Engineer: The target is a DUF5615 family PIN-like protein from a Candidatus Pacearchaeota archaeon: MLPSNIPKLLCDANIPYKLSNLLKKQGFDIIEPPSFAKDSEVAELSNSENRVILTFDRHFGNINLFPPEKYSGIVFIRIMPPLINSVFLSLTNLFNSVKSSEFKGKLFILSLAGFRVFPKSGR

The starting binder is a nanobody: QVQLVESGGGLVQVGGSLRLSCVVSGSIFSSGLVGWYRQAPGKRREMVADIYLTGKTDYAGSVKGRFTISRDNAKKTSYLQMNNVKPEDTGVYYCRLQVYDDYWGQGTQVTVSS

Predicted structure:
Amino acid sequence: MLPSNIPKLLCDANIPYKLSNLLKKQGFDIIEPPSFAKDSEVAELSNSENRVILTFDRHFGNINLFPPEKYSGIVFIRIMPPLINSVFLSLTNLFNSVKSSEFKGKLFILSLAGFRVFPKSGR
Amino acid sequence: QVQLVESGGGLVQVGGSLRLSCVVSGSIFSSGLVGWYRQAPGKRREMVADIYLTGKTDYAGSVKGRFTISRDNAKKTSYLQMNNVKPEDTGVYYCRLQVYDDYWGQGTQVTVSS
């Protein structure tokens, strides 16, 4: 039951290896893009494999540059300071709170207090 | 403070069944892999079963098909259902929560009698 609700992940290049490795140890299906991959190539890999993008890059939080509807889900991690344990706990809380089917076409902005979603449901 | 409290141990007849529980204080339970380990007198502590955040499970070969690990995130509890117990299952059973650190319970004694 729980495995079907955990999305497959694509970690952006700026995600620390310690964080991605910790998630892998917890059983998450995670890949990293090829070195020097362009944003369009990351998007294609995300969509072709139905993977949610994890990133620290505020660039991906700009819906005019990266319209959420063109992606299989984006999690923009806005946690400062980005301590590995804090980010990890916030991510696991997100994945426990949101079904894997609810990530497609949406941007999640993750903070210590929780998360915000764009576009907002029913709005 | 994260605390793990095992319960449900005791005396059980060969071939019988017993269910162990591990209750964890705090929401951190939902962020970690849960494991059950055991230690027989004079032996090293050994892995019995793991249940991952994803719900994937792993079992030691000696218990596969007889034991079942489960978790209930709402109750912050893990269960180890022990069926068809054997004398070699005797030992102290420990609950482990692995998040970014390891957290261990105090253990609960299981004694299998013939």

Where does it sit?

Analyst: It lies against the target's helices around Q26 and T92, and the loops carrying I6, G27 and F28. Numbering is sequential along each chain, with no antibody scheme. All structures and effects on binding here are computed predictions, not measurements.

Engineer: The first candidate is L53F in the binder's CDR2, where leucine touches target Q26, F28 and T92. What happens?

Analyst: Predicted binding is improved, so this becomes the parent, the best design so far and the basis for comparison. Phenylalanine keeps those contacts, reaches target I6, F95 and N96, and forms a backbone-to-backbone hydrogen bond with Q26. The ring probably fills this largely hydrophobic patch more completely.

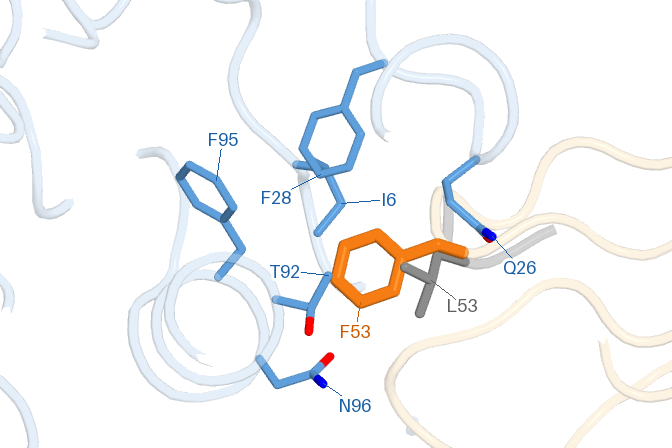
L53F is shown with the old side chain gray, the new one orange, and target I6, Q26, F28, T92, F95 and N96 blue. Throughout, dashed lines are the polar contacts of just the one model drawn; a bond that most other predictions lack is treated as absent in the text.

Engineer: Next door, binder Y52 rests against target K25 and Q26. What about Y52K?

Analyst: Predicted binding is improved, and the change joins L53F in the parent. Lysine lies along target Q26 and G27. No salt bridge appears, so its flexible chain may simply fit the end of this helix better.

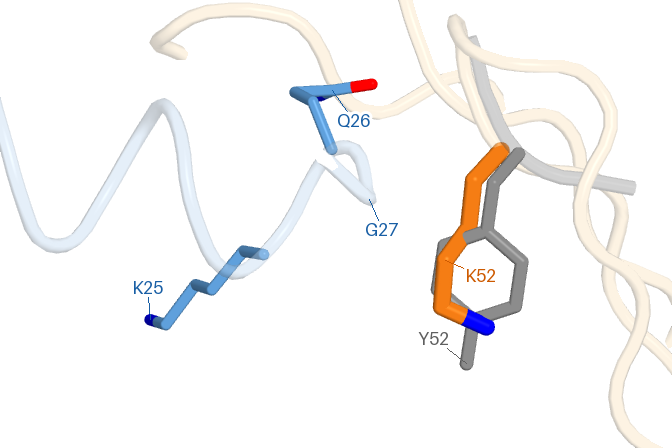
Y52K is shown with target K25, Q26 and G27.

Engineer: In CDR1, G32 only grazes target Q26. How does G32L fare?

Analyst: Predicted binding is greatly reduced, and the parent stays. The pose shifts, and leucine finds no stable contact. Binder F29 now touches target L89, and binder S30 and S31 make side-chain hydrogen bonds to target N96, but CDR1's original bonds to N96, T92 and Q26 are lost. There may be no room for a bulky side chain in the original pose.

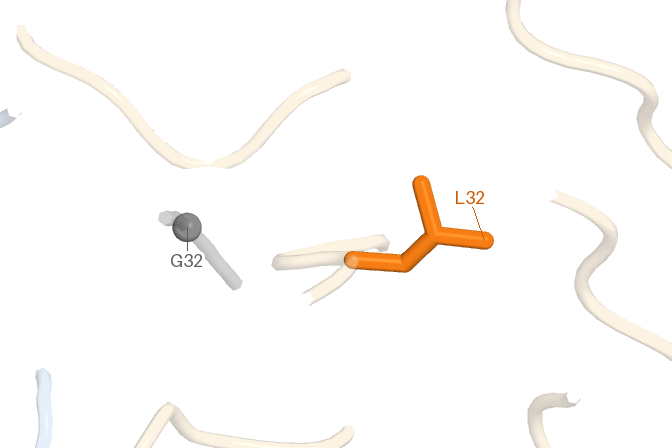
G32L is shown as an overlay, with no target residue near enough to draw.

Engineer: Binder F53 spans the patch from target I6 to F95 and N96. What does F53L do with K52 present?

Analyst: It reduces predicted binding. Leucine packs only against target Q26 and T92, and binder T54 loses its backbone bond to Q26. The ring seems to help seat its neighbour too.

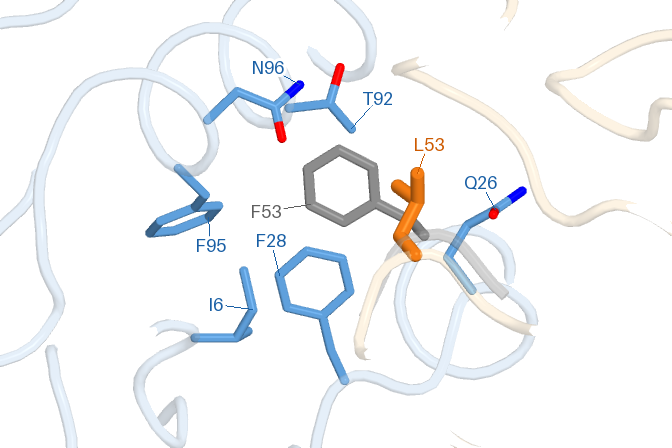
F53L is shown with target I6, Q26, F28, T92, F95 and N96.

Engineer: T57, further along CDR2, has no lasting contact with the target. And T57I?

Analyst: Predicted binding is improved, making the parent Y52K+L53F+T57I. Isoleucine just brushes target M1, while binder Y100 trades target L89 for I84. These small differences don't clearly explain the gain.

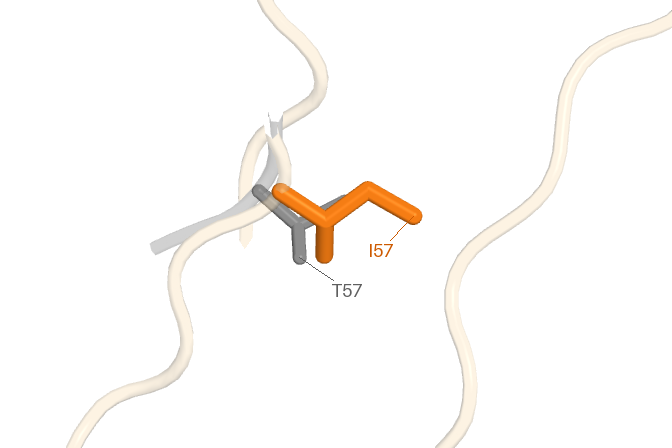
T57I is shown with no target residue near enough to draw.

Engineer: Binder T54 touches target I6, G27 and F28, and hydrogen-bonds to the backbone of Q26 and G27. What comes of T54N?

Analyst: Predicted binding is sharply reduced. Asparagine keeps the hydrogen bonds but loses target F28, and binder Y100 moves from target I84 back to L89. Threonine's methyl group probably supplies nonpolar packing that an amide cannot.

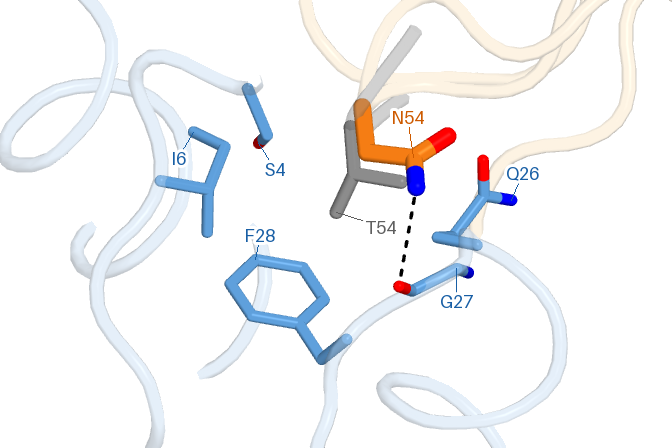
T54N is shown with target S4, I6, Q26, G27 and F28.

Engineer: S31 in CDR1 hydrogen-bonds to target T92. How about S31D?

Analyst: This candidate has reduced predicted binding. Aspartate keeps that bond, adds one to target N96, and packs against L89 and T92. The cost of partly burying a charge beside a leucine may outweigh the extra contacts.

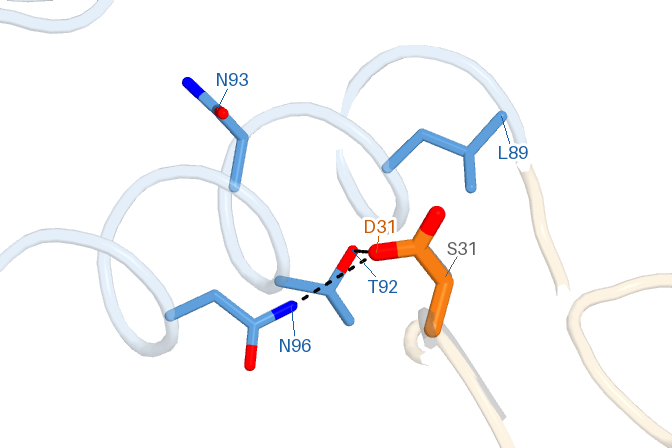
S31D is shown with target L89, T92, N93 and N96.

Engineer: In CDR3, V99 leans on target F88. What does V99M give?

Analyst: Predicted binding is reduced. Methionine reaches target L89 as well as F88, and binder Y100 picks up target L22, so the contacts alone don't account for it. Perhaps compact valine holds the loop steadier than a long, flexible chain does.

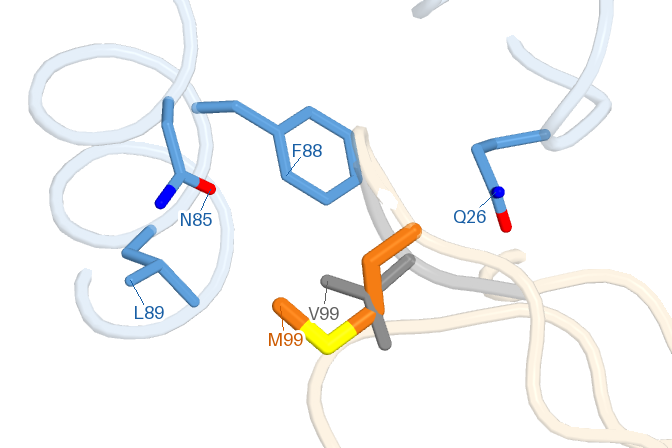
V99M is shown with target Q26, N85, F88 and L89.

Engineer: Back at binder S31, with its bond to target T92, what is the effect of S31T?

Analyst: Predicted binding is greatly reduced. Threonine presses against target L89 and T92, but the hydrogen bond is gone. Its added methyl may turn the hydroxyl away. Aspartate keeps that bond, which could be why it costs less.

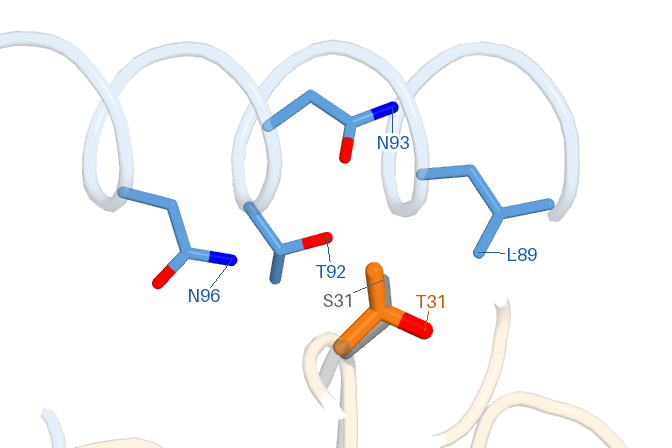
S31T is shown with target L89, T92, N93 and N96.

Engineer: Binder T54 sits against target I6, G27 and F28 while bonding to the backbone there. What about T54G?

Analyst: The change strongly reduces predicted binding. Glycine only skims target S4, N5, I6 and Q26. Binder K52 also loses target G27, and binder F53 loses a backbone hydrogen bond to Q26. Threonine appears to anchor this whole stretch of CDR2.

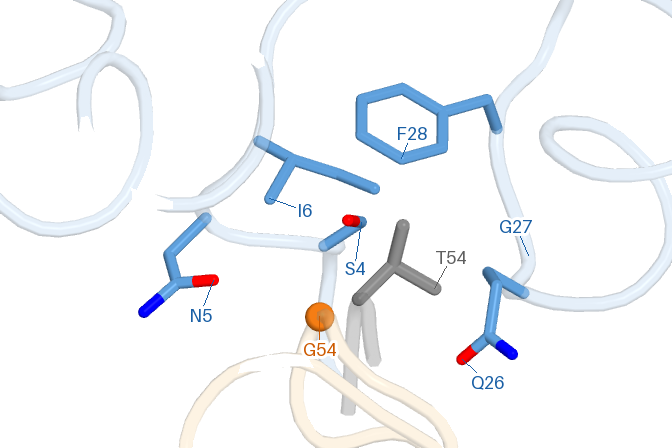
T54G is shown with target S4, N5, I6, Q26, G27 and F28.

Engineer: And G32R, at the binder glycine that lightly meets target Q26?

Analyst: Predicted binding is greatly reduced. No reliable pose emerges, so there are no new contacts to interpret. Together with leucine, this suggests that the position lacks space or needs glycine's backbone freedom.

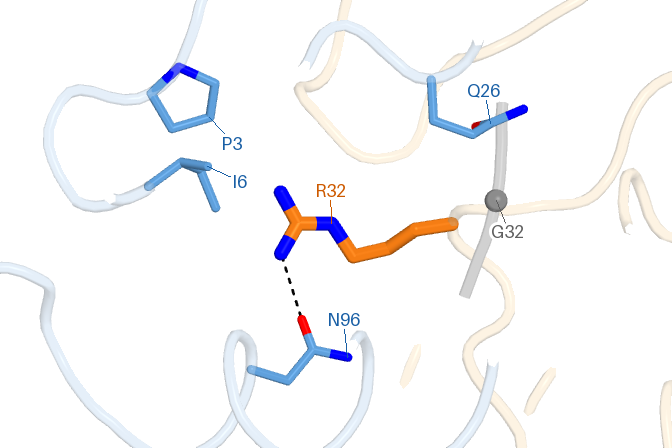
G32R is shown with target P3, I6, Q26 and N96.

Engineer: Binder I28, in CDR1, makes no persistent target contact. How does I28A do?

Analyst: Predicted binding is reduced. Alanine makes no persistent contact either, so the interface offers no explanation. Isoleucine might support the shape of the loop from within the binder.

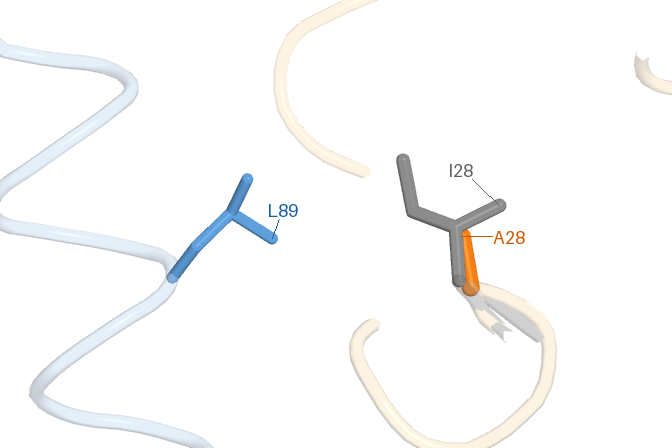
I28A is shown with target L89.

Engineer: Binder F53 contacts target I6, F28 and F95, along with polar Q26, T92 and N96. What happens with F53D?

Analyst: Predicted binding is heavily reduced, and the binder cannot be placed with confidence. A short, charged side chain is probably a poor match for a patch lined with isoleucine and aromatic rings.

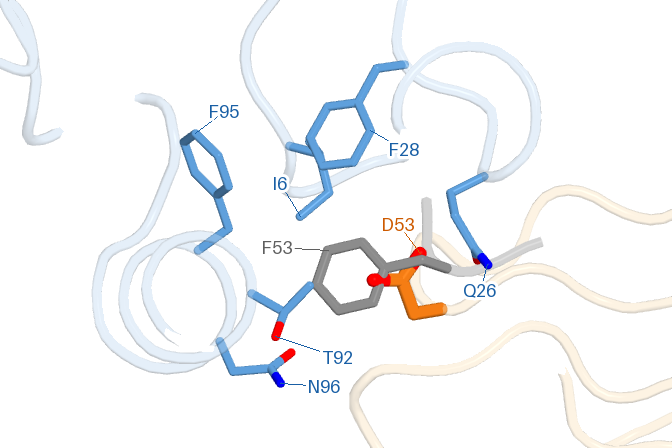
F53D is shown as an overlay with target I6, Q26, F28, T92, F95 and N96.

Engineer: With that ring covering the same patch, how does F53L fare now that the parent carries I57?

Analyst: Predicted binding is reduced here too. Leucine holds target Q26, F28 and T92 but misses I6, F95 and N96. Binder T54 loses its bond to the target's G27 backbone, and binder Y100 swaps target I84 for L89. In each background, leucine seems too small for the patch.

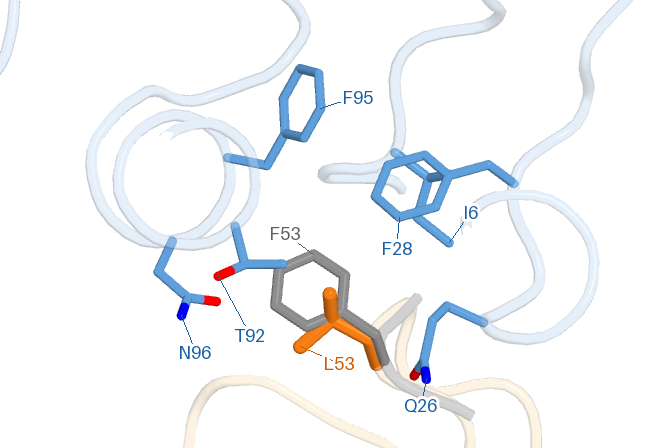
F53L is shown with target I6, Q26, F28, T92, F95 and N96.

Engineer: Binder T54 bonds through its hydroxyl to the target's G27 backbone and touches I6 and F28. What does T54S do?

Analyst: It reduces predicted binding, though less than asparagine or glycine. Serine still touches target I6 and G27 and keeps the backbone pairing with Q26, but its hydroxyl switches to the Q26 backbone and the F28 contact disappears. All these replacements lose F28, which suggests that threonine's methyl matters alongside its hydroxyl.

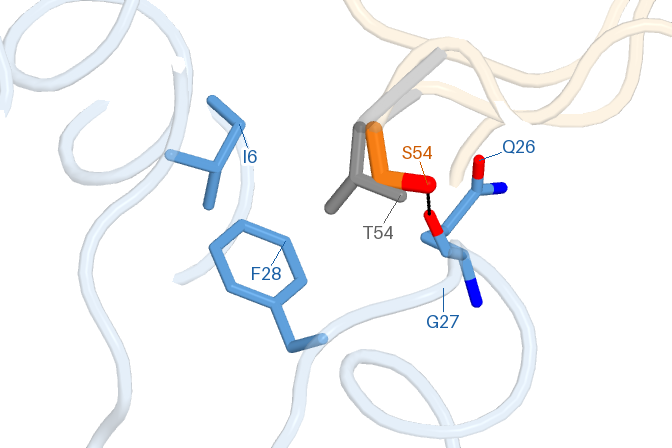
T54S is shown with target I6, Q26, G27 and F28.

Engineer: Q98 in CDR3 hydrogen-bonds through its backbone to target Q26. And Q98N?

Analyst: Predicted binding is essentially unchanged, and the parent keeps glutamine. Asparagine retains the backbone bond, and both its side chain and the backbone of binder V99 gain bonds to target Q26. Binder Y100 moves from target I84 to L89. The new bonds may only repay the cost of displacing water.

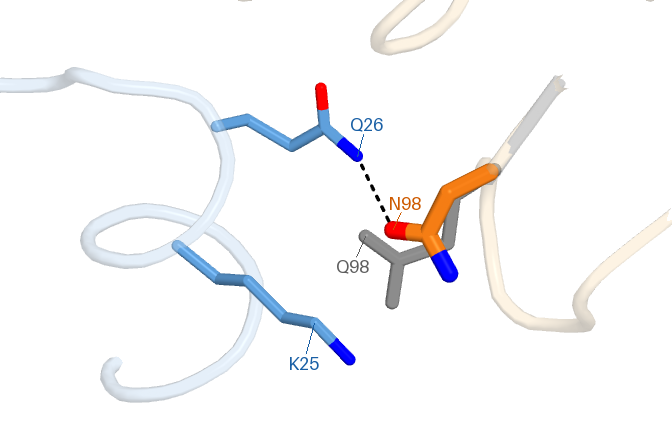
Q98N is shown with target K25 and Q26.

Engineer: Which candidate ranks highest overall?

Analyst: Y52K+L53F+T57I. Its predicted binding is greatly improved over the start, and its interface is modelled with confidence. The sequence is: QVQLVESGGGLVQVGGSLRLSCVVSGSIFSSGLVGWYRQAPGKRREMVADIKFTGKIDYAGSVKGRFTISRDNAKKTSYLQMNNVKPEDTGVYYCRLQVYDDYWGQGTQVTVSS

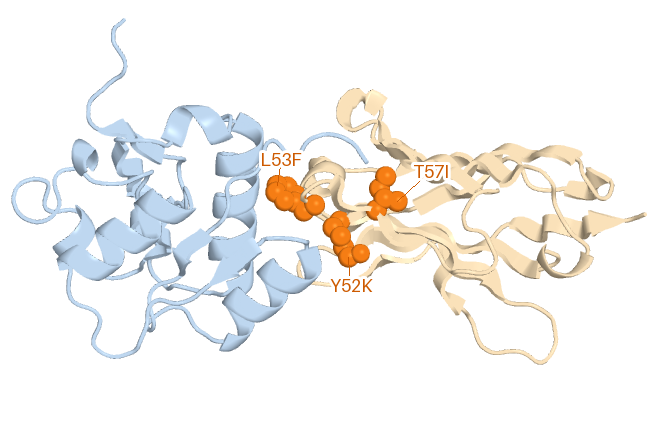
The whole final complex is shown with the target pale blue, the binder pale orange, and the side chains from Y52K+L53F+T57I as orange spheres.

Engineer: So what does this target want from a binder?

Analyst: The predictions favor a CDR2 with phenylalanine at 53, covering target I6, F28 and F95, and threonine at 54, combining packing with hydrogen bonds to the target's backbone. They prefer lysine to tyrosine at 52 and isoleucine to threonine at 57, for less clear reasons. Target Q26 is the hub, bonded by backbone groups from every CDR.

In CDR1 they favor serine at 31 for its bond to target T92, glycine at 32 and isoleucine at 28. In CDR3, compact V99 meets target F88, Y100 rests on target I84 and N85, and either glutamine or asparagine serves at 98.

They disfavor bulk at binder position 32, a smaller or acidic residue at 53, asparagine, glycine or serine at 54, aspartate or threonine at 31, and methionine at 99. Extra contacts alone do not reliably improve predicted binding.